A phenylalanine on a loop, next to a tyrosine at the end of a strand, marked the binding site on the target, a chalcone isomerase domain-containing protein from Betaproteobacteria. Variants of a 94-residue minibinder were compared at this site. All structures and outcomes here were computed, and none came from an assay.

Target sequence: MERRACLQLLAAAACAAAVPALRAQATARPPAEALAELPGARLQGSGRLRYFGLHIYDARLWVGPDYPATAPSREDYAAHRFALELEYARSLDGEKIAERSIDEMQRAGPLPDAQRQGWLAFMTTTFPNVVAGSRITGVHRPGEMARFYFNGQPAGELRDPTFAQRFFGIWLGPQTSQPALRRSLLGGTP

Starting binder: MSKKERKKKEKKLEKLLKSKPKDGDEFLEKLFDIFQLYEKLGYNDPEKDVKKLRKQGKKFGLTKNADKFYNYYLKEMKARKNGEPVPPFDFSFN

Each step mutated the parent, meaning the best binder up to that point.

Step 1, K to A at position 68, was predicted to bind more tightly and became the parent. Both side chains rested against the target's loop phenylalanine, F52, from helix 4. The binder shifted, its F32 reaching target I56 while its Y72 and E76 left target A5. A small, uncharged side chain may have sat more easily beside the ring.

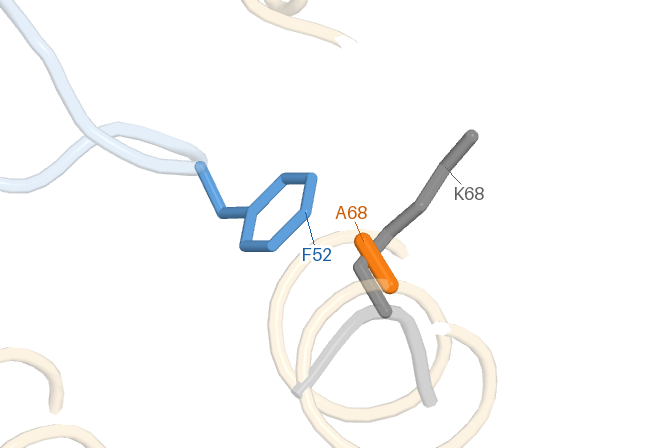
K to A at position 68 beside target F52, with the old side chain gray, the new one orange and the target blue. Throughout, dashed lines are the polar contacts of just the one model drawn; the text goes by what most predictions agree on, which may be fewer bonds.

In step 2, F to M at position 93 tightened predicted binding and was kept. The phenylalanine, in the binder's terminal loop, had touched target F52, whereas methionine found no lasting partner. The gain may have come from the accompanying shift, which brought binder P85 and V86 against target R107.

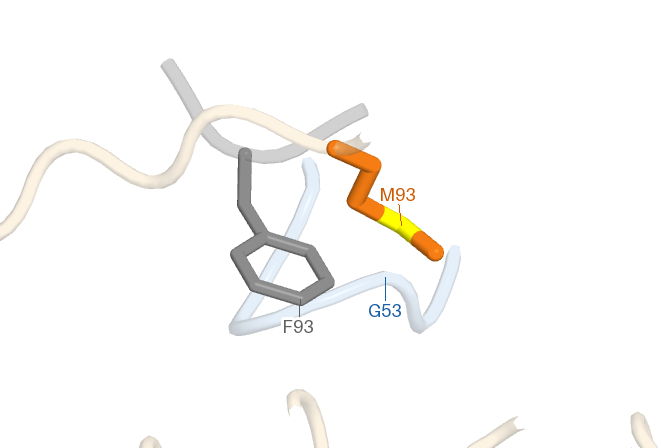
F to M at position 93 with target G53, the old binder overlaid on the new pose.

Step 3 combined P to I at position 46 with V to K at position 86, and the pair was predicted to bind more tightly. Position 46, in helix 3, had no steady target contact in either form. K86 kept the backbone hydrogen bond to target R107 but lost valine's packing. In the new pose, binder E29 met target L54 and binder F35 met target F52. Both mutations were carried forward, their separate effects unknown.

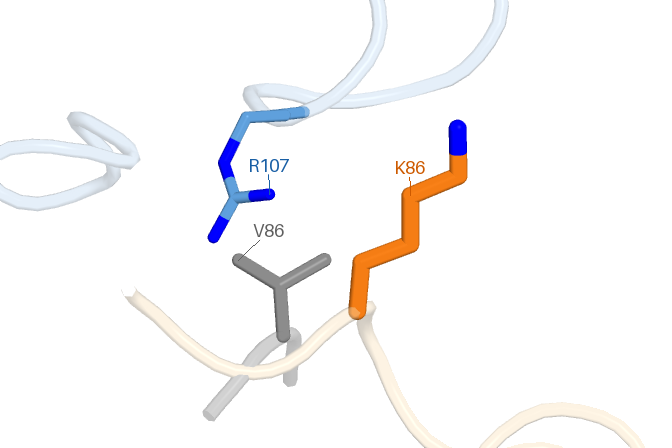
V to K at position 86 with target R107, the old binder overlaid on the new pose.

Step 4, E to D at position 29 with N to L at position 94, was predicted to bind far more weakly, and both were dropped. In helix 2, the shorter aspartate kept the salt bridge to target R90 but no longer reached L54. At the binder's end, leucine traded a hydrogen bond to target Q178 for contact with F52. Either could have been responsible.

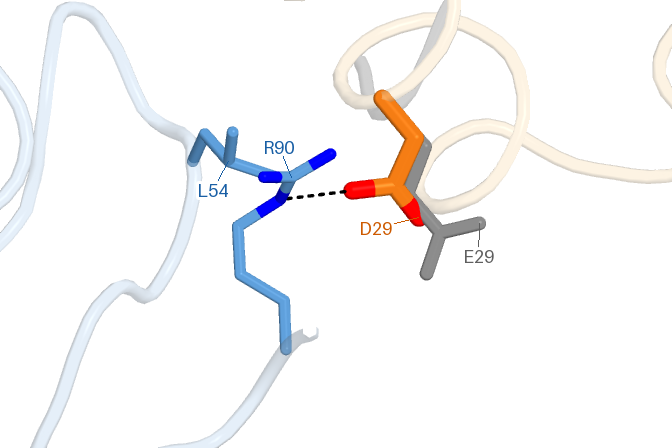
E to D at position 29 with target L54 and R90, the old binder overlaid on the new pose.

With E to F at position 29, step 5 also gave much weaker predicted binding. The ring lay against target L54 and R90 but could not form glutamate's salt bridge, suggesting that nonpolar contact was a poor substitute for a polar partner to the arginine.

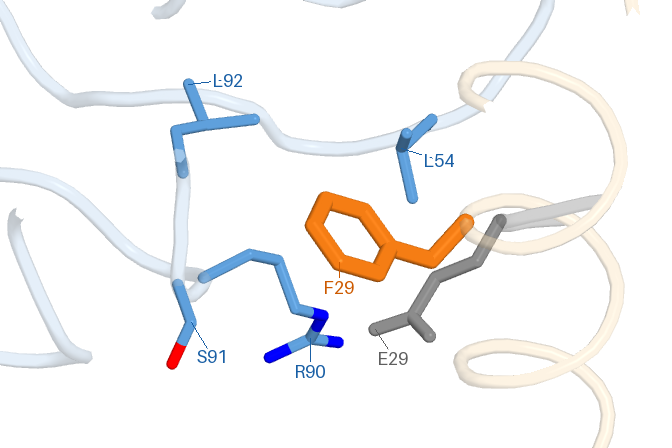
E to F at position 29 with target L54, R90, S91 and L92.

Step 6 paired K to E at position 12 with F to Y at position 91; the variant was predicted to bind more tightly and became the parent. In helix 1, a lysine close to target K96 gave way to a glutamate that formed a salt bridge with it. Binder Y91 only grazed target R50, where phenylalanine had made no stable contact. Turning repulsion into attraction was a plausible cause, but neither mutation was tried alone.

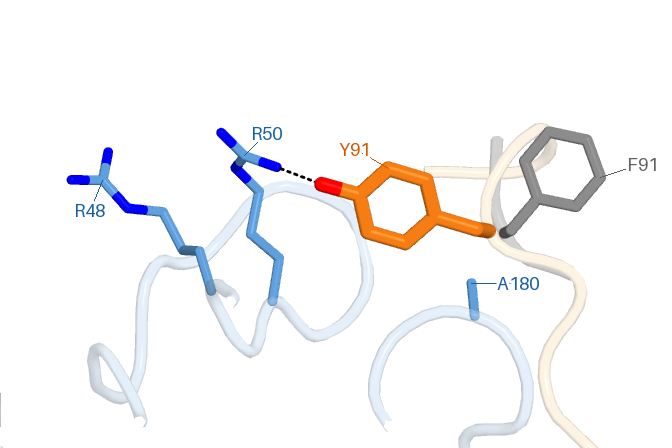
F to Y at position 91 with target R48, R50 and A180.

E to A at position 29, in step 7, was predicted to bind far more weakly, leaving the parent in place. Alanine scarcely reached target L54 and R90, and the binder's E39 and K40 lost their salt bridges to target R100 and D103. A methyl group apparently offered neither the length nor the polarity needed.

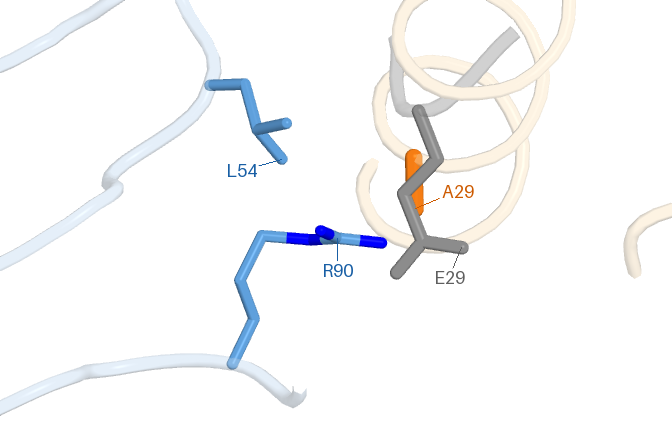
E to A at position 29 with target L54 and R90.

Step 8 introduced K to H at position 9 and K to W at position 86, which sharply weakened predicted binding and were discarded. Histidine lost a marginal contact with target E99. Tryptophan kept the backbone bond to target R107 and spread over R100, D103 and E104, yet binder E29 and K40 lost their salt bridges. The added packing may have cost better contacts elsewhere.

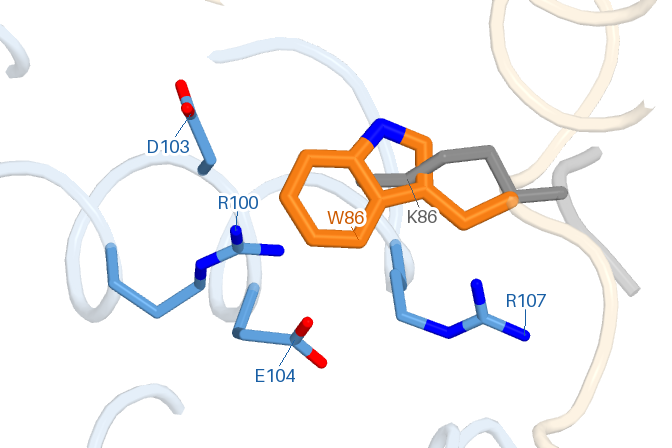
K to W at position 86 with target R100, D103, E104 and R107.

In step 9, F to I at position 35 was predicted to bind much more weakly. This helix 2 residue switched from target F52 to Y51, and in the altered pose binder K86 and P88 let go of target R107 and P179. The shorter, branched side chain probably could not replace the contact between rings.

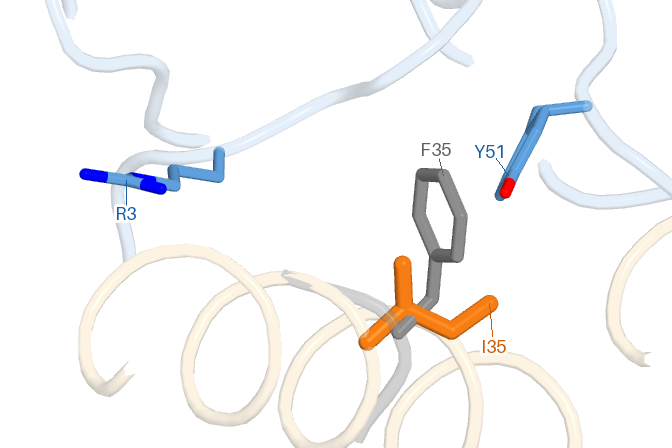
F to I at position 35 with target R3 and Y51, the old binder overlaid on the new pose.

Predicted binding fell steeply with step 10, F to P at position 89. This loop phenylalanine had contacted target Y51, F52, S177 and Q178, and its backbone had bonded to that of S177. Proline retained only the two aromatic neighbours, a loss consistent with its smaller ring, constrained backbone and missing amide hydrogen.

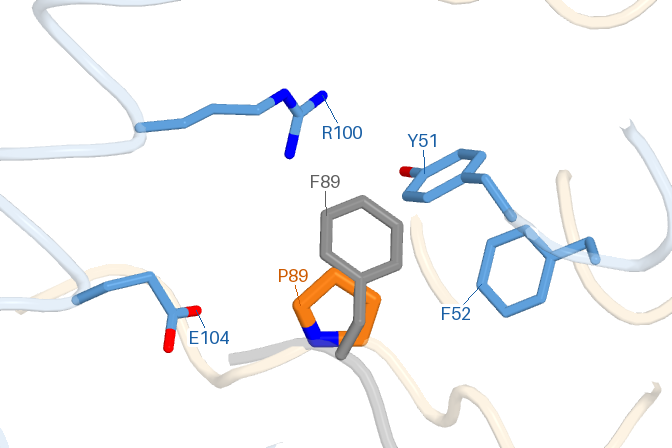
F to P at position 89 with target Y51, F52, R100 and E104, the old binder overlaid on the new pose.

Step 11, N to V at position 65 with A to W at position 68, was predicted to bind far more weakly. In the parent, N65 had hydrogen-bonded to the backbone of target F52, and A68 had just brushed that residue. Valine's side chain cannot make such a bond, and tryptophan might have crowded the site, but the variant could not be placed reliably enough to tell.

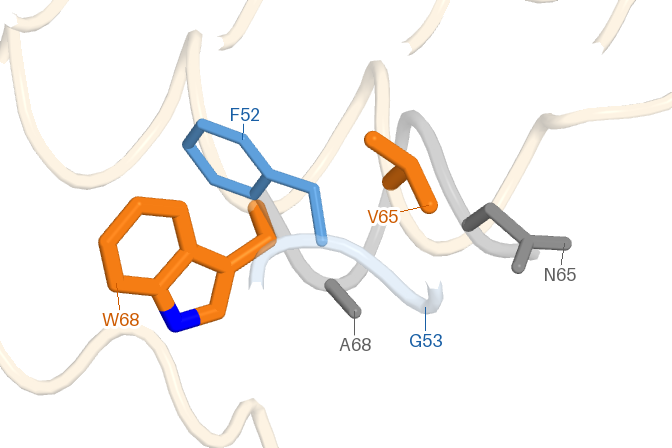
N to V at position 65 and A to W at position 68 with target F52 and G53.

Step 12 joined E to R at position 29 with P to N at position 87, and predicted binding was again much weaker. Arginine put a positive charge beside target R90 in place of a salt bridge, while asparagine lost proline's faint contact with target R107. Repulsion was a likely contributor, though the two effects were not separated.

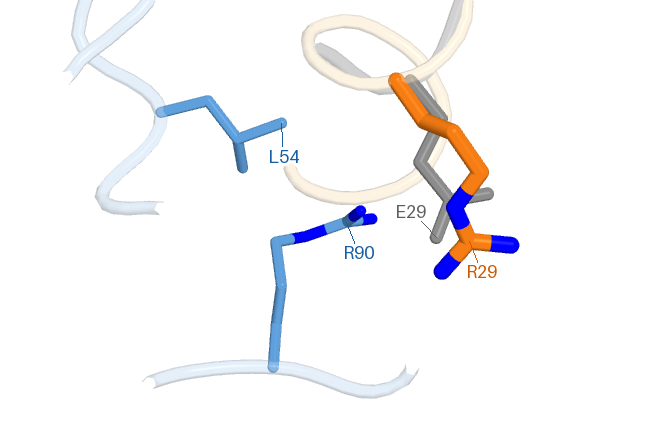
E to R at position 29 with target L54 and R90, the old binder overlaid on the new pose.

N to T at position 65, alone in step 13, was predicted to bind far more weakly. No dependable pose emerged. Threonine is polar but, like valine, short and branched, so it may have been unable to reach the backbone of target F52 as asparagine had.

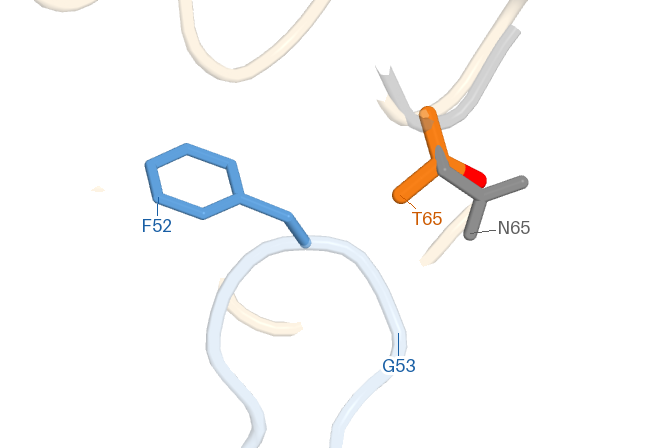
N to T at position 65 with target F52 and G53, the variant overlaid on the parent's pose.

In step 14, F to Y at position 69 and F to E at position 89 together greatly weakened modelled binding. Tyrosine, in helix 4, kept target F52 and added Y51. Glutamate made a hydrogen bond to target Y51 and a salt bridge to R100, but gave up F52, S177 and Q178. Binder E39 lost its own bridge to that arginine, so the new polar contacts seemed a poor exchange.

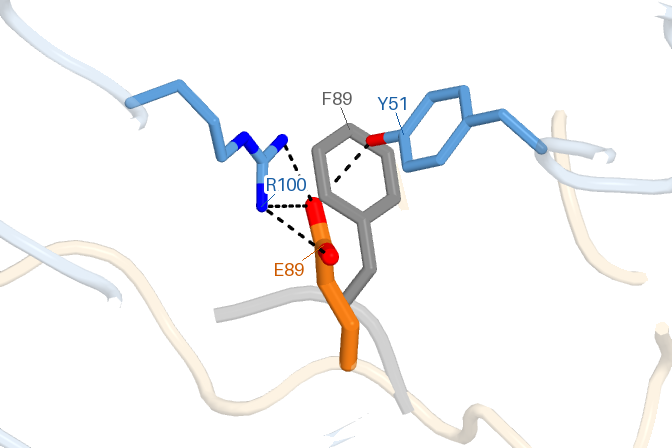
F to E at position 89 with target Y51 and R100, the old binder overlaid on the new pose.

Step 15, Y to L at position 72, was predicted to bind much more weakly. Leucine settled against target F52, which tyrosine had only skimmed from helix 4. The binder moved, however, and its F35 left that ring while its E39 and K40 lost their salt bridges. Closer contact from helix 4 appeared to come at the expense of helix 2.

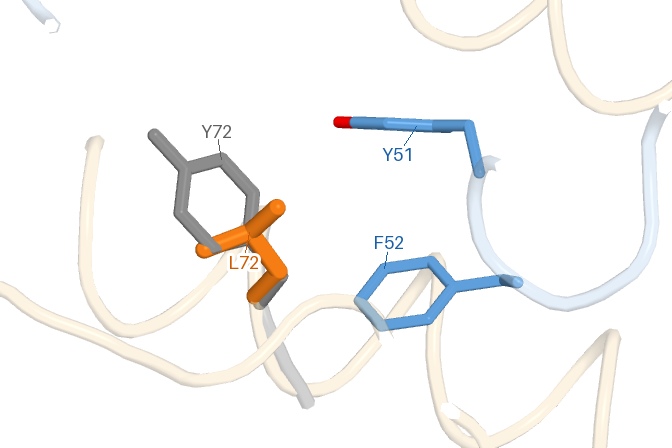
Y to L at position 72 with target Y51 and F52, the old binder overlaid on the new pose.

F to I at position 32, in step 16, made predicted binding far weaker. Phenylalanine had spanned the target's strand residues Y51, L54 and I56. Isoleucine missed I56, and binder E29 came off target L54. The larger ring probably covered this hydrophobic patch better.

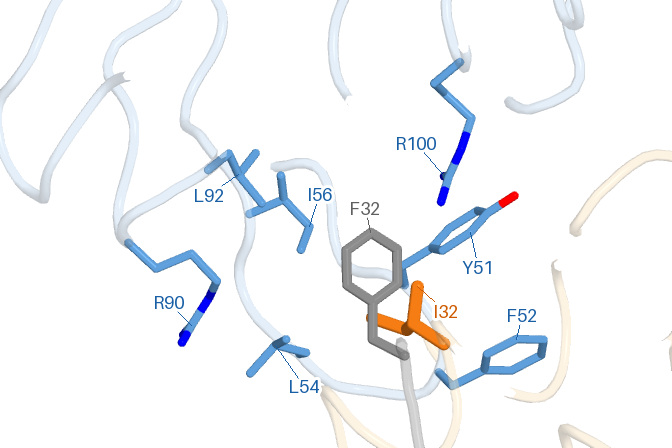
F to I at position 32 with target residues including Y51, L54 and I56.

Step 17, E to Q at position 29, was predicted to bind about as tightly as the parent, which was retained. Glutamine replaced the salt bridge to target R90 with a hydrogen bond and no longer leaned on L54. Taken with the other variants here, this suggested that a polar partner of glutamate's length mattered more than the negative charge itself.

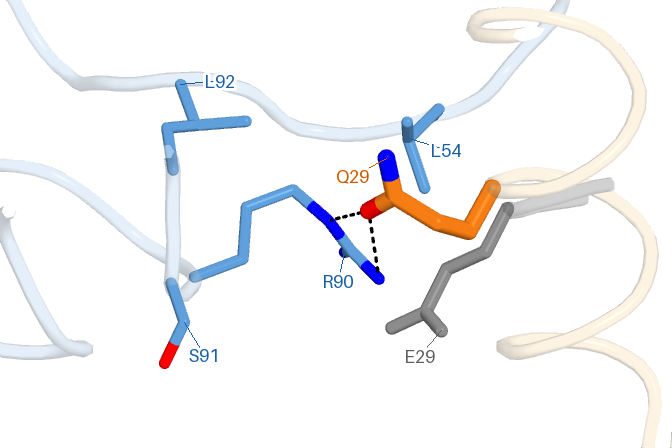
E to Q at position 29 with target L54, R90, S91 and L92.

In step 18, P to Q at position 87 was predicted to bind far more weakly. Proline had hardly touched target R107. Glutamine's backbone bonded to it, but binder K86 lost its own bond, and binder F35 and E39 lost their partners as the pose moved. Proline may have served by holding the loop in shape.

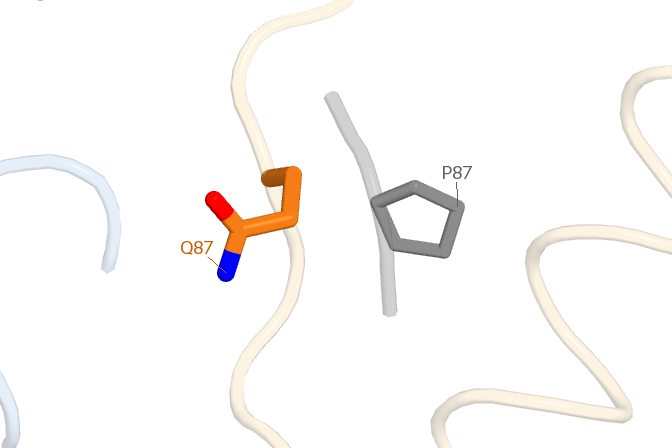
P to Q at position 87, the old binder overlaid on the new pose, with no target residue near enough to draw.

The best design was that of step 6, predicted to bind far more tightly than the start, with a confidently modelled interface. It carried E12, I46, A68, K86, Y91 and M93.

Final binder: MSKKERKKKEKELEKLLKSKPKDGDEFLEKLFDIFQLYEKLGYNDIEKDVKKLRKQGKKFGLTKNADAFYNYYLKEMKARKNGEPKPPFDYSMN

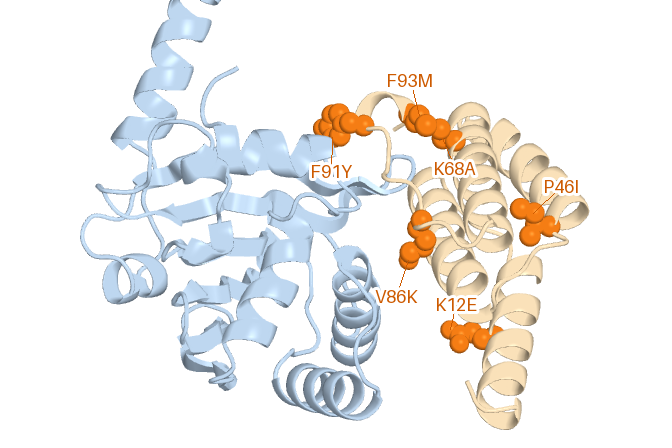
The final complex, with the target pale blue, the binder pale orange and side chains that differ from the start as orange spheres.

The predictions favored binder phenylalanines around the target's hydrophobic patch: F32 over Y51, L54 and I56, F35 and F69 against F52, and F89 across Y51, F52, S177 and Q178. They also favored asparagine at binder position 65 for the backbone of target F52, a small residue at 68, tyrosine over leucine at 72 and proline at 87. At the polar edge, they preferred glutamate or glutamine at 29 facing target R90. The best model also paired binder E12, E39 and K40 with target K96, R100 and D103, and the backbone at 86 with target R107. The changes to avoid, on these predictions, were replacing the rings at 32, 35 or 89 with smaller side chains, putting a short branched residue at 65, making 29 shorter, nonpolar or positive, and adding local contacts that displaced those of helix 2.